Designing a nanobody against a Pseudomonas DUF6508 protein

The target was a DUF6508 domain-containing protein from Pseudomonas akapageensis, or possibly one domain of it.

Target sequence: MEKLPPLSDQALGYVLQFAPSAALLKQLGEDSPQWEEAMMVFQRVLYATRFMAPFDWMKAFSGSKRAEMEDASLLDTADIEQVRRLLIAHVRADRFCPGHLSSIIRDGYLDRALDRLRVLSVAP

The site was largely helical, with exposed aromatic residues such as Y14, F18 and Y47 and several arginines, including R44, R92 and R95. The binder was a 122-residue nanobody, numbered here sequentially along its chain.

Starting nanobody: QVQLQESGGGLVQAGGSLRLSCAASGTDKIIDFMGWYRQAPGKERELVAGIILGGITLYADSVKGRFTISRDNAKNTVYLQMNSLKPEDTAVYYCAVLVEDEDSPDYLKEYWGQGTQVTVSS

Predicted starting complex, target first:
Amino acid sequence: MEKLPPLSDQALGYVLQFAPSAALLKQLGEDSPQWEEAMMVFQRVLYATRFMAPFDWMKAFSGSKRAEMEDASLLDTADIEQVRRLLIAHVRADRFCPGHLSSIIRDGYLDRALDRLRVLSVAP
Amino acid sequence: QVQLQESGGGLVQAGGSLRLSCAASGTDKIIDFMGWYRQAPGKERELVAGIILGGITLYADSVKGRFTISRDNAKNTVYLQMNSLKPEDTAVYYCAVLVEDEDSPDYLKEYWGQGTQVTVSS
């Protein structure tokens, strides 16, 4: 699996700050202009910070491994690079399945992934 | 397609100020993000400051309180006001933009300027 370019603590901090939560989605509603703006900002932050990076996400999560993208239990033992790959894959998959990213946010997947990143960013 | 015209770099004494400008042309698409990155010799290019449509700004910790990013949407131009400059700010500064692009995998295409040298002498 390709190694991702390094991500600075500053960049990770912005991603964590602007990532929308399931609670925010519930408060605003998926169809609200405020939710659309939050999603737009998050996606732009992912690109501006260089969190998004090339790798063959379709090959990495093809066939039976596609279901593993949605399996939150994989986050329990993931390292930073694997969490980042999973998030990149979900962001890119949204193009092929409208509403996908909002759905995983609603399910709490993104919240759990970000909590894992917070734990990993303070571990020596 | 998109062309970025950078200006405002140069040589300045520590404690001085510079204002960088970058004008984007060649598109009628919305420019969602405009930003400044810098690269010192032997270092990776890093985000210095960015501004997202709607006014949200990002700053590297090393420049907070000294640098201010702004944009003029009518001119598709981003500015970086650089105050209290330090020798550590010496680098090539690159303007970058994100533009909506239906043919790109993520509906966004990234364009870069050629870079402008900023040199801060002690």
């Amino acid at each position: 699996m390709e190694k991702l370019p390094p991500l600075s603590d500053q960049a990770l901090g912005y991603v964590l700050q602007f990532a929308p939560s399931a609670a925010l989605l519930k408060q605003l509603g998926e169809d609200s202009p405020q939710w659309e703006e939050a999603m737009m900002v998050f996606q732009r932050v992912l690109y501006a910070t260089r969190f998004m990076a090339p790798f063959d996400w379709m090959k990495a999560f093809s066939g039976s491994k596609r279901a593993e993208m949605e399996d939150a239990s994989l986050l329990d033992t993931a390292d930073i690079e694997q969490v980042r790959r999973l998030l990149i894959a979900h962001v890119r998959a949204d193009r092929f399945c409208p509403g996908h990213l909002s759905s995983i946010i609603r399910d709490g997947y993104l919240d759990r992934a970000l909590d894992r990143l917070r734990v990993l960013s303070v571990a020596p | 397609q998109v062309q970025l015209q950078e200006s405002g770099g140069g040589l300045v004494q520590a404690g001085g100020s510079l204002r960088l400008s970058c004008a984007a042309s060649g598109t009628d698409k919305i420019i969602d993000f405009m930003g400044w990155y810098r690269q010192a010799p032997g270092k990776e290019r890093e985000l210095v400051a960015g501004i997202i449509l709607g006014g949200i700004t990002l700053y590297a910790d090393s420049v907070k309180g000294r640098f201010t990013i702004s944009r003029d949407n009518a001119k598709n131009t981003v500015y970086l006001q650089m105050n209290s400059l330090k020798p550590e700010d010496t680098a090539v500064y690159y303007c970058a933009v994100l533009v909506e692009d239906e043919d790109s995998p993520d509906y966004l295409k990234e364009y870069w300027g050629q870079g402008t040298q900023v040199t801060v002498s002690s």

At the outset, its CDR2 lay against the target's Y14 and F18, CDR1 met R44 and A48, and CDR3 reached across Y47 to R92 and R95. All structures and binding effects here were computational predictions, not experimental measurements. Each trial mutated the running best, initially this starting sequence, and was compared with it.

1. The first trial combined L58Y in CDR2 with P105Y in CDR3. The leucine had rested on the target's Y14 and F18, and the proline's backbone had hydrogen-bonded to target R95. The modelled interface deteriorated sharply, and both mutations were dropped. No reliable binding arrangement emerged, so either tyrosine could have been responsible.

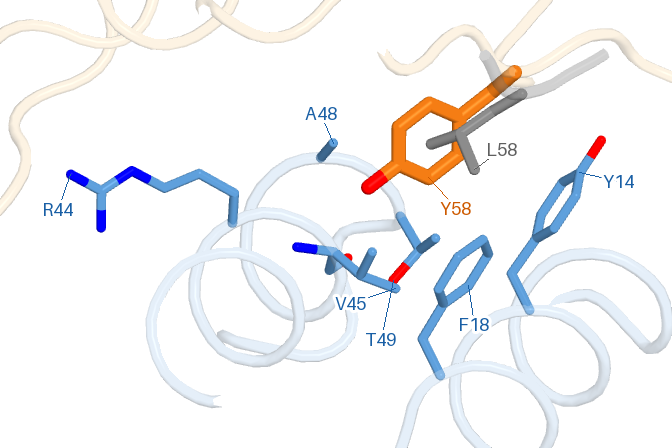
L58Y near target Y14 and F18, with the old side chain in gray, the new one in orange and target residues in blue. Dashes in these pictures mark polar contacts in a single prediction; the text counts only contacts that most of the models share.

2. P105D replaced the same proline, whose contact had been that backbone bond to target R95. Predicted affinity rose greatly, and this became the running best. The aspartate hydrogen-bonded to the target's W57, lay against W57, R92 and F96, and formed a salt bridge with R92. Binder D101 also gained a backbone bond to target R95. An acidic, hydrogen-bonding side chain probably suited this patch of tryptophan and arginine.

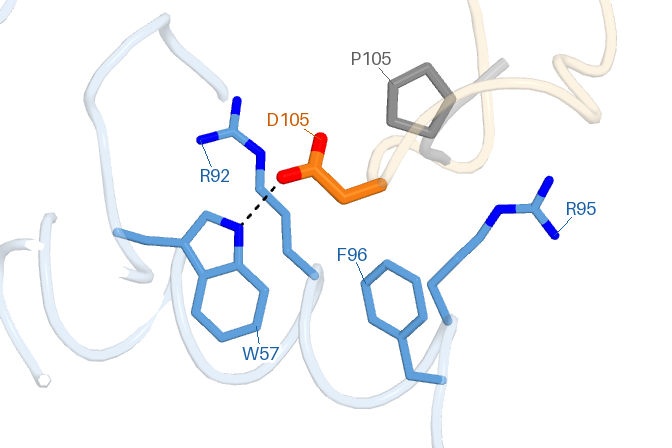
P105D with target W57, R92, R95 and F96.

3. D101Y and Y107T both altered CDR3. D101 had bonded through its backbone to target R95, while Y107 had touched the target's Q43 and both packed against and hydrogen-bonded to Y47, D94 and R95. The pair was computed to be strongly unfavorable and was discarded. Y101 found no lasting contact, and T107 only grazed target R95. Threonine was probably too short to replace the ring, although the other mutation may have contributed.

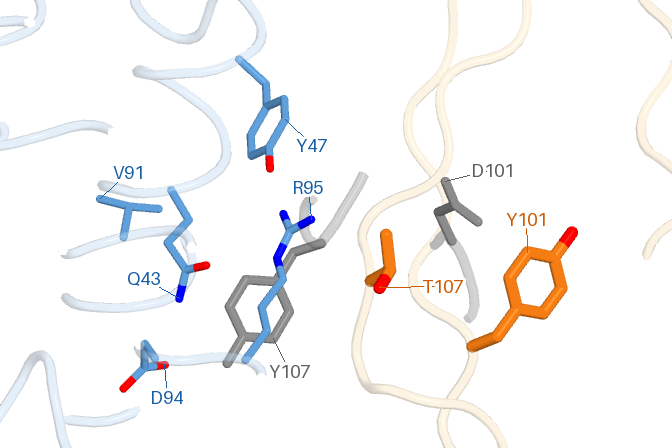
Y107T and D101Y with target Q43, Y47, D94 and R95.

4. D32Q in CDR1 and D106N in CDR3 neutralized two aspartates. D32 had formed a salt bridge with target R44, and D106 had formed one with target R92 while hydrogen-bonding to Y47. Predicted affinity fell steeply, so the aspartates stayed. Q32 hydrogen-bonded to the target's R44, and N106 to Q43, Y47 and the V91 backbone. These neutral bonds apparently could not replace the two charge pairs.

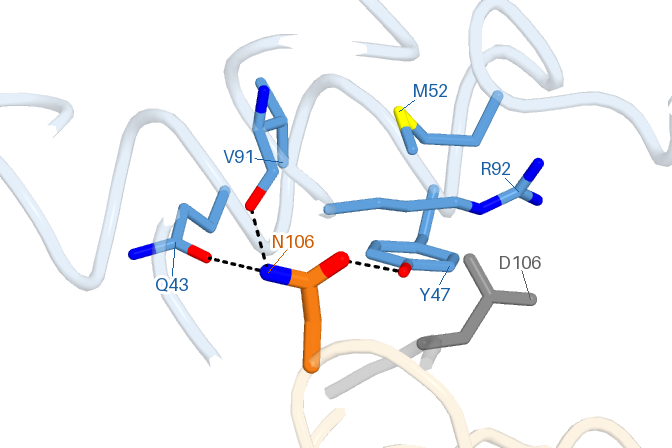
D106N with target Q43, Y47, V91 and R92.

5. L108W enlarged a CDR3 leucine that had lain against the target's R44 and Y47. The mutation was expected to reduce affinity and was not kept. Tryptophan retained both contacts and added target Q43, so lost contacts did not explain the result. Its double ring may have been an awkward fit.

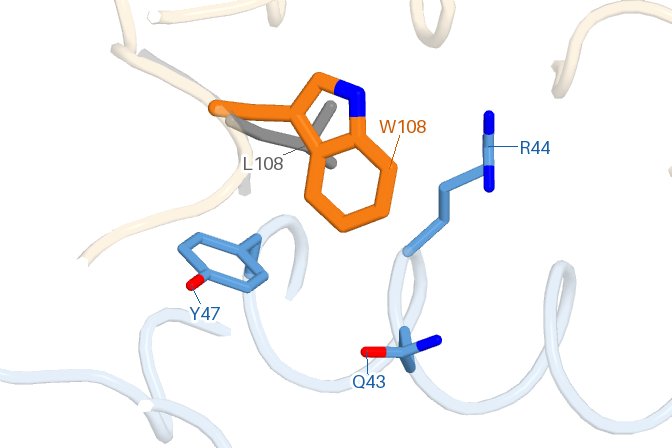
L108W with target Q43, R44 and Y47.

6. E100Y changed a CDR3 glutamate with no persistent target contact. The modelled interface deteriorated markedly, and the glutamate was retained. Tyrosine found no partner either, while binder L98, D101 and D105 lost interactions with the target's A48, R95 and W57, respectively. The effect was probably indirect, through loop shape or the loss of negative charge near a basic surface.

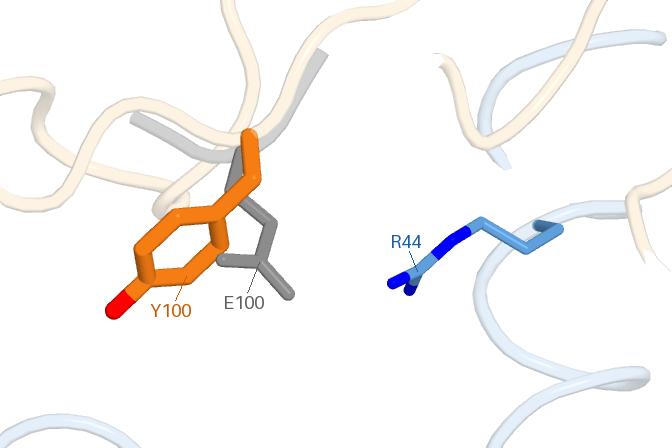
E100Y with target R44.

7. D106E lengthened the acid that met the target's Y47 and R92, and Y107N replaced the ring spanning Q43, Y47, D94 and R95. Predicted affinity fell, leaving the running best unchanged. E106 preserved the aspartate's interactions. N107 bonded to the target's Q43, Y47 and V91 but gave up D94 and R95, making the missing ring the likelier cause, though it was not tested separately.

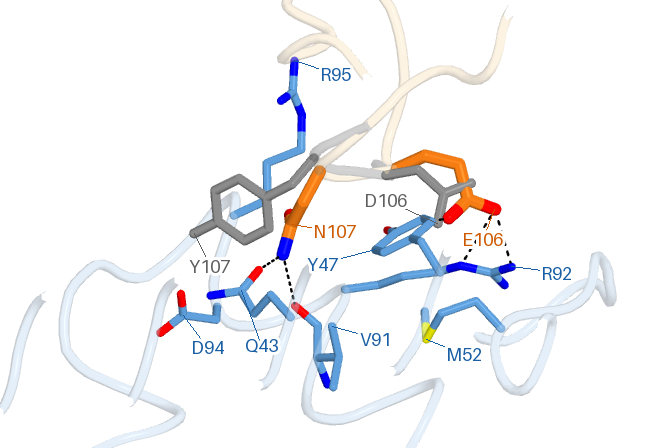
Y107N and D106E with target Q43, Y47, V91, R92, D94 and R95.

8. L98W replaced a CDR3 leucine touching the target's Y47 and A48, while Y107V replaced the tyrosine bonded to Y47, D94 and R95. This combination was computed to be unfavorable and was set aside. W98 kept only target Y47. V107 still touched the target's Y47 and R95 but lost the hydrogen bonds to D94 and R95, suggesting that hydrophobic contact alone was insufficient there.

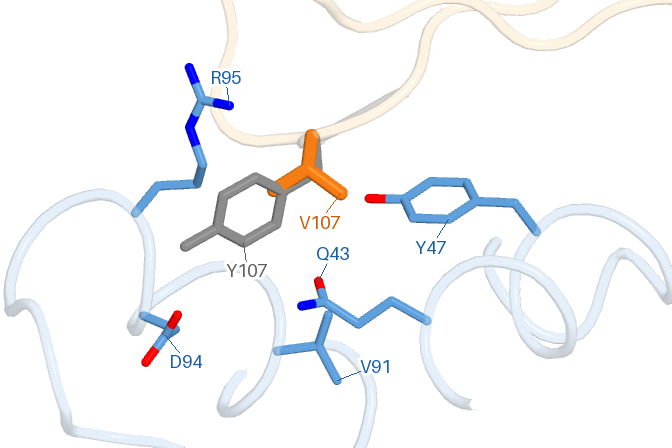
Y107V with target Y47, D94 and R95.

9. D32E lengthened the acid paired with target R44, and L108F replaced the leucine against the target's R44 and Y47. The modelled interface improved, and both mutations entered the running best. E32 kept the salt bridge, while F108 retained leucine's partners and added target Q43. Tryptophan had reached the same residues, so any benefit at 108 probably lay in the fit of a smaller ring. The gain could not be assigned to either mutation alone.

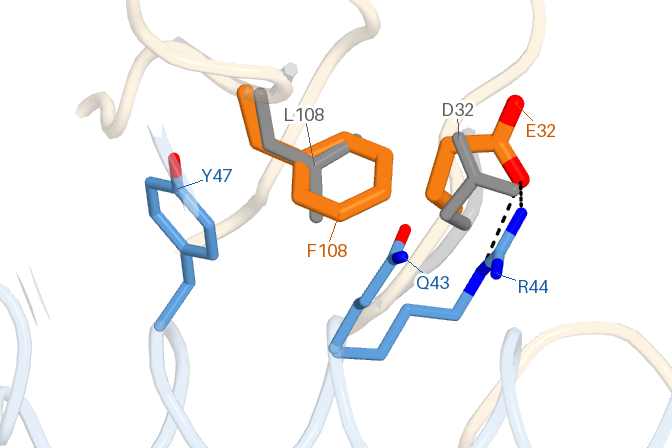
L108F and D32E with target Q43, R44 and Y47.

10. D106G removed the side chain engaging the target's Y47 and R92, and F108Y added a hydroxyl to the ring against Q43, R44 and Y47. The pair was expected to reduce affinity severely, and neither was kept. The nanobody could not be placed with confidence. A lost salt bridge, a looser loop or a poorly accommodated hydroxyl could each have contributed.

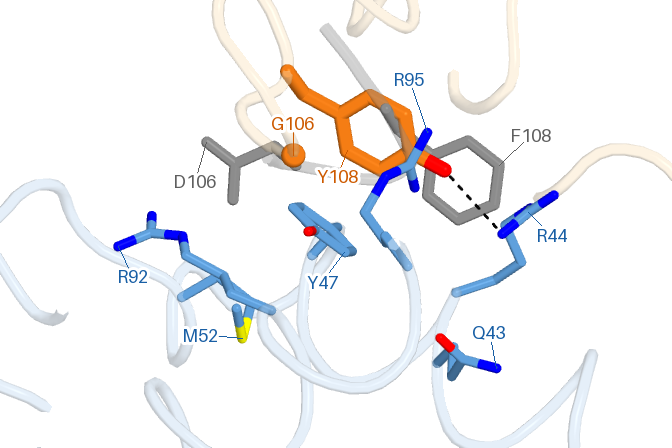
D106G and F108Y with target Q43, R44, Y47, R92 and R95.

11. I56F changed a CDR2 residue resting on the target's F18 and V41, and E110Q neutralized a CDR3 salt bridge to target R50. Predicted affinity rose, making this the running best. F56 kept both partners, whereas Q110 only brushed the target. Binder I52 gained contact with target V41, and a backbone bond to target Y14 shifted from binder Y59 to L47. The larger ring may have covered the hydrophobic patch better, but the two mutations were not separated.

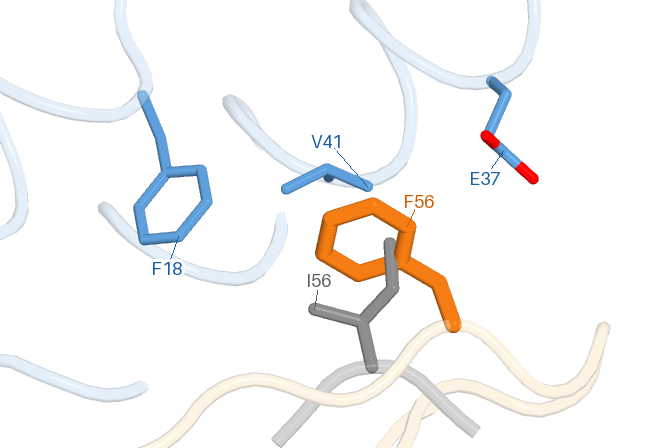
I56F with target F18, E37 and V41.

12. D101S altered the residue whose backbone bonded to target R95, and F108H replaced the ring against the target's Q43, R44 and Y47. The modelled interface deteriorated badly, so both were rejected. With no dependable complex to inspect, the cause stayed uncertain; histidine's polarity and the lost negative charge were both candidates.

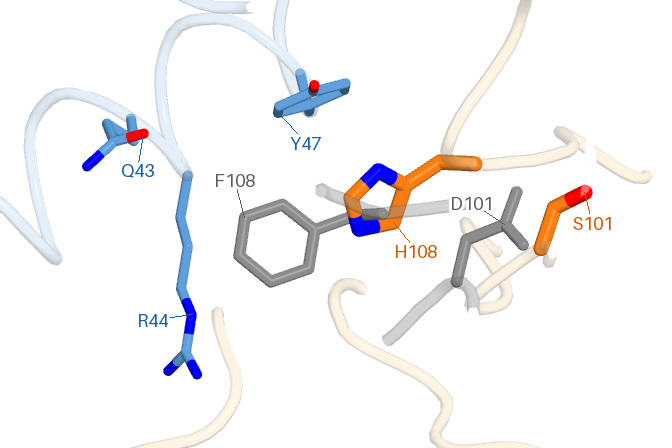
F108H and D101S with target Q43, R44 and Y47.

13. I52Y replaced a CDR2 isoleucine lying against the target's V41 and R44. Predicted affinity dropped sharply, and isoleucine stayed. Tyrosine kept only target R44, while binder framework residues E46 and L47 lost their bonds to the target's Q10 and Y14. The bulkier side chain may have displaced this side of the nanobody.

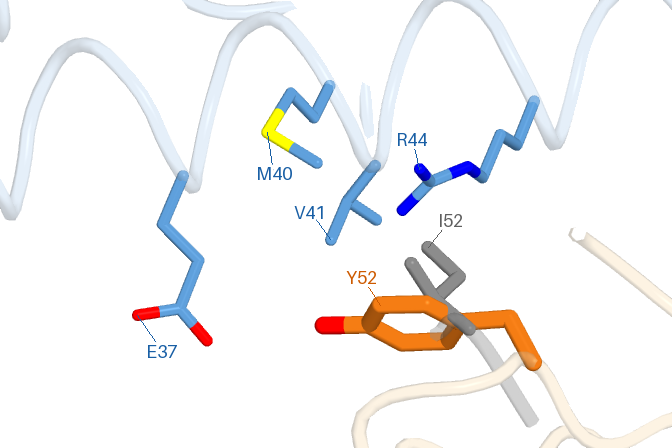
I52Y with target M40, V41 and R44.

14. F108I exchanged the ring against the target's Q43, R44 and Y47 for a branched aliphatic side chain. It was computed to be highly unfavorable and was discarded. No trustworthy binding geometry was found. Because leucine had been tolerated earlier, shape probably mattered: isoleucine branches closer to the backbone than leucine or phenylalanine.

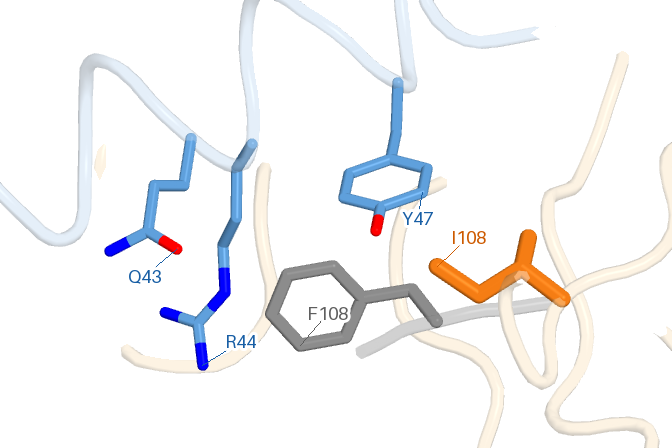
F108I with target Q43, R44 and Y47.

15. D106L replaced the acid bonded to the target's Y47, R92 and R95, while F108Y again changed the ring beside Q43, R44 and Y47. Predicted affinity fell heavily, and the running best stood. Again no convincing complex formed. Leucine could not pair with arginine, but as in trial 10, the accompanying tyrosine left the cause unresolved.

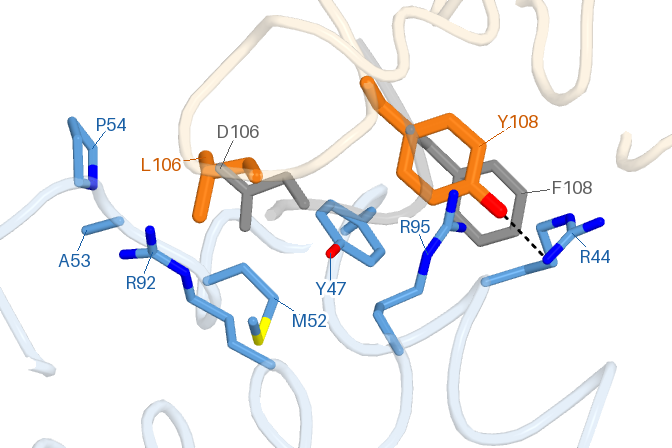
D106L and F108Y with target R44, Y47, R92 and R95.

16. D105A shortened the aspartate that met the target's W57, R92 and F96, and Y107L replaced the tyrosine bonded to Y47, D94 and R95. Together they were expected to reduce affinity greatly and were not adopted. A105 kept its packing partners but lost the hydrogen bond to target W57. L107 touched the target's M40, Q43, Y47 and R95 but no longer bonded to D94 or R95. The new packing apparently did not compensate for the lost polar interactions.

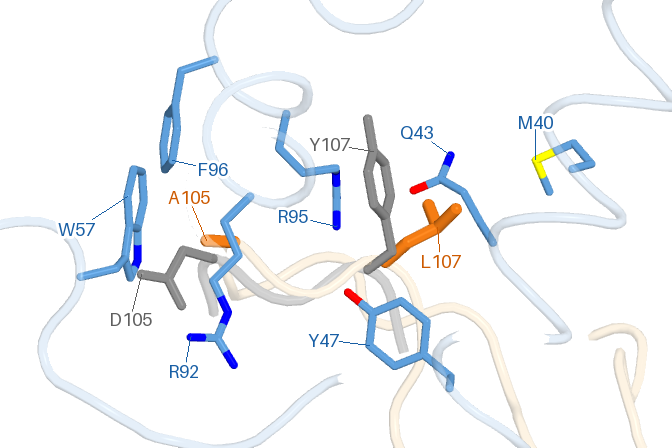
Y107L and D105A with target M40, Y47, W57, R92, R95 and F96.

17. Y59F changed a CDR2 tyrosine that only grazed target Y14, and D105A again removed the carboxylate bonded to target W57. The modelled interface deteriorated substantially, and neither mutation was kept. F59 gained a backbone bond to target Y14, but the W57 bond disappeared, as did binder bonds from D106 to target R95 and from E46 to target Q10. Alanine at 105 was the likelier cause, though it was never tried alone.

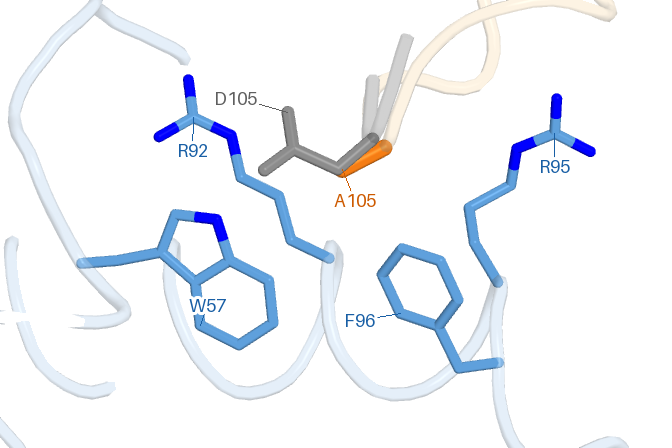
D105A with target W57, R92, R95 and F96.

The best design overall came from trial 11 and carried D32E, I56F, P105D, L108F and E110Q. Its interface was modelled with confidence, and its predicted affinity was far above that of the start.

Final nanobody: QVQLQESGGGLVQAGGSLRLSCAASGTDKIIEFMGWYRQAPGKERELVAGIILGGFTLYADSVKGRFTISRDNAKNTVYLQMNSLKPEDTAVYYCAVLVEDEDSDDYFKQYWGQGTQVTVSS

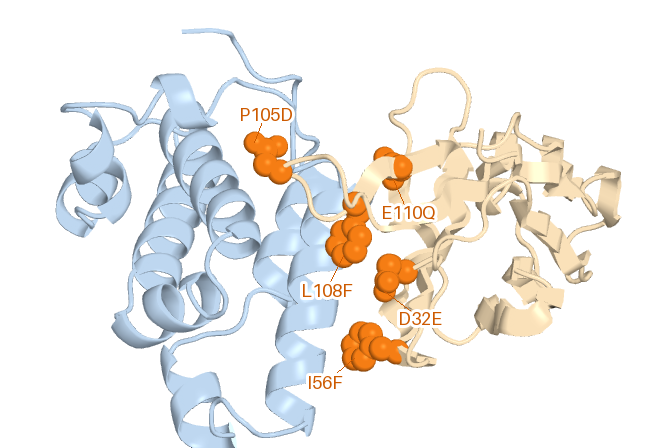
The final complex, with the target in pale blue, the binder in pale orange and side chains that differ from the start as orange spheres.

The predictions favored a binder whose CDR3 carried much of the interface, with aspartate at 105 against the target's W57, R92 and F96, an acid at 106 for Y47 and R92, and tyrosine at 107 reaching D94 and R95. They favored phenylalanine at binder position 108, with leucine tolerated, and an acid at 32 to pair with target R44. In CDR2, they favored hydrophobic side chains, I52, F56 and L58, over the target's V41, F18 and Y14. The salt bridge to target R50 appeared dispensable.

The predictions argued against tyrosine at binder positions 52 and 100, and against tryptophan or isoleucine at 108. With less certainty, because the mutations came in pairs, they also disfavored polar rings at 108, smaller side chains at 107, and removing the acids at 32, 101, 105 and 106.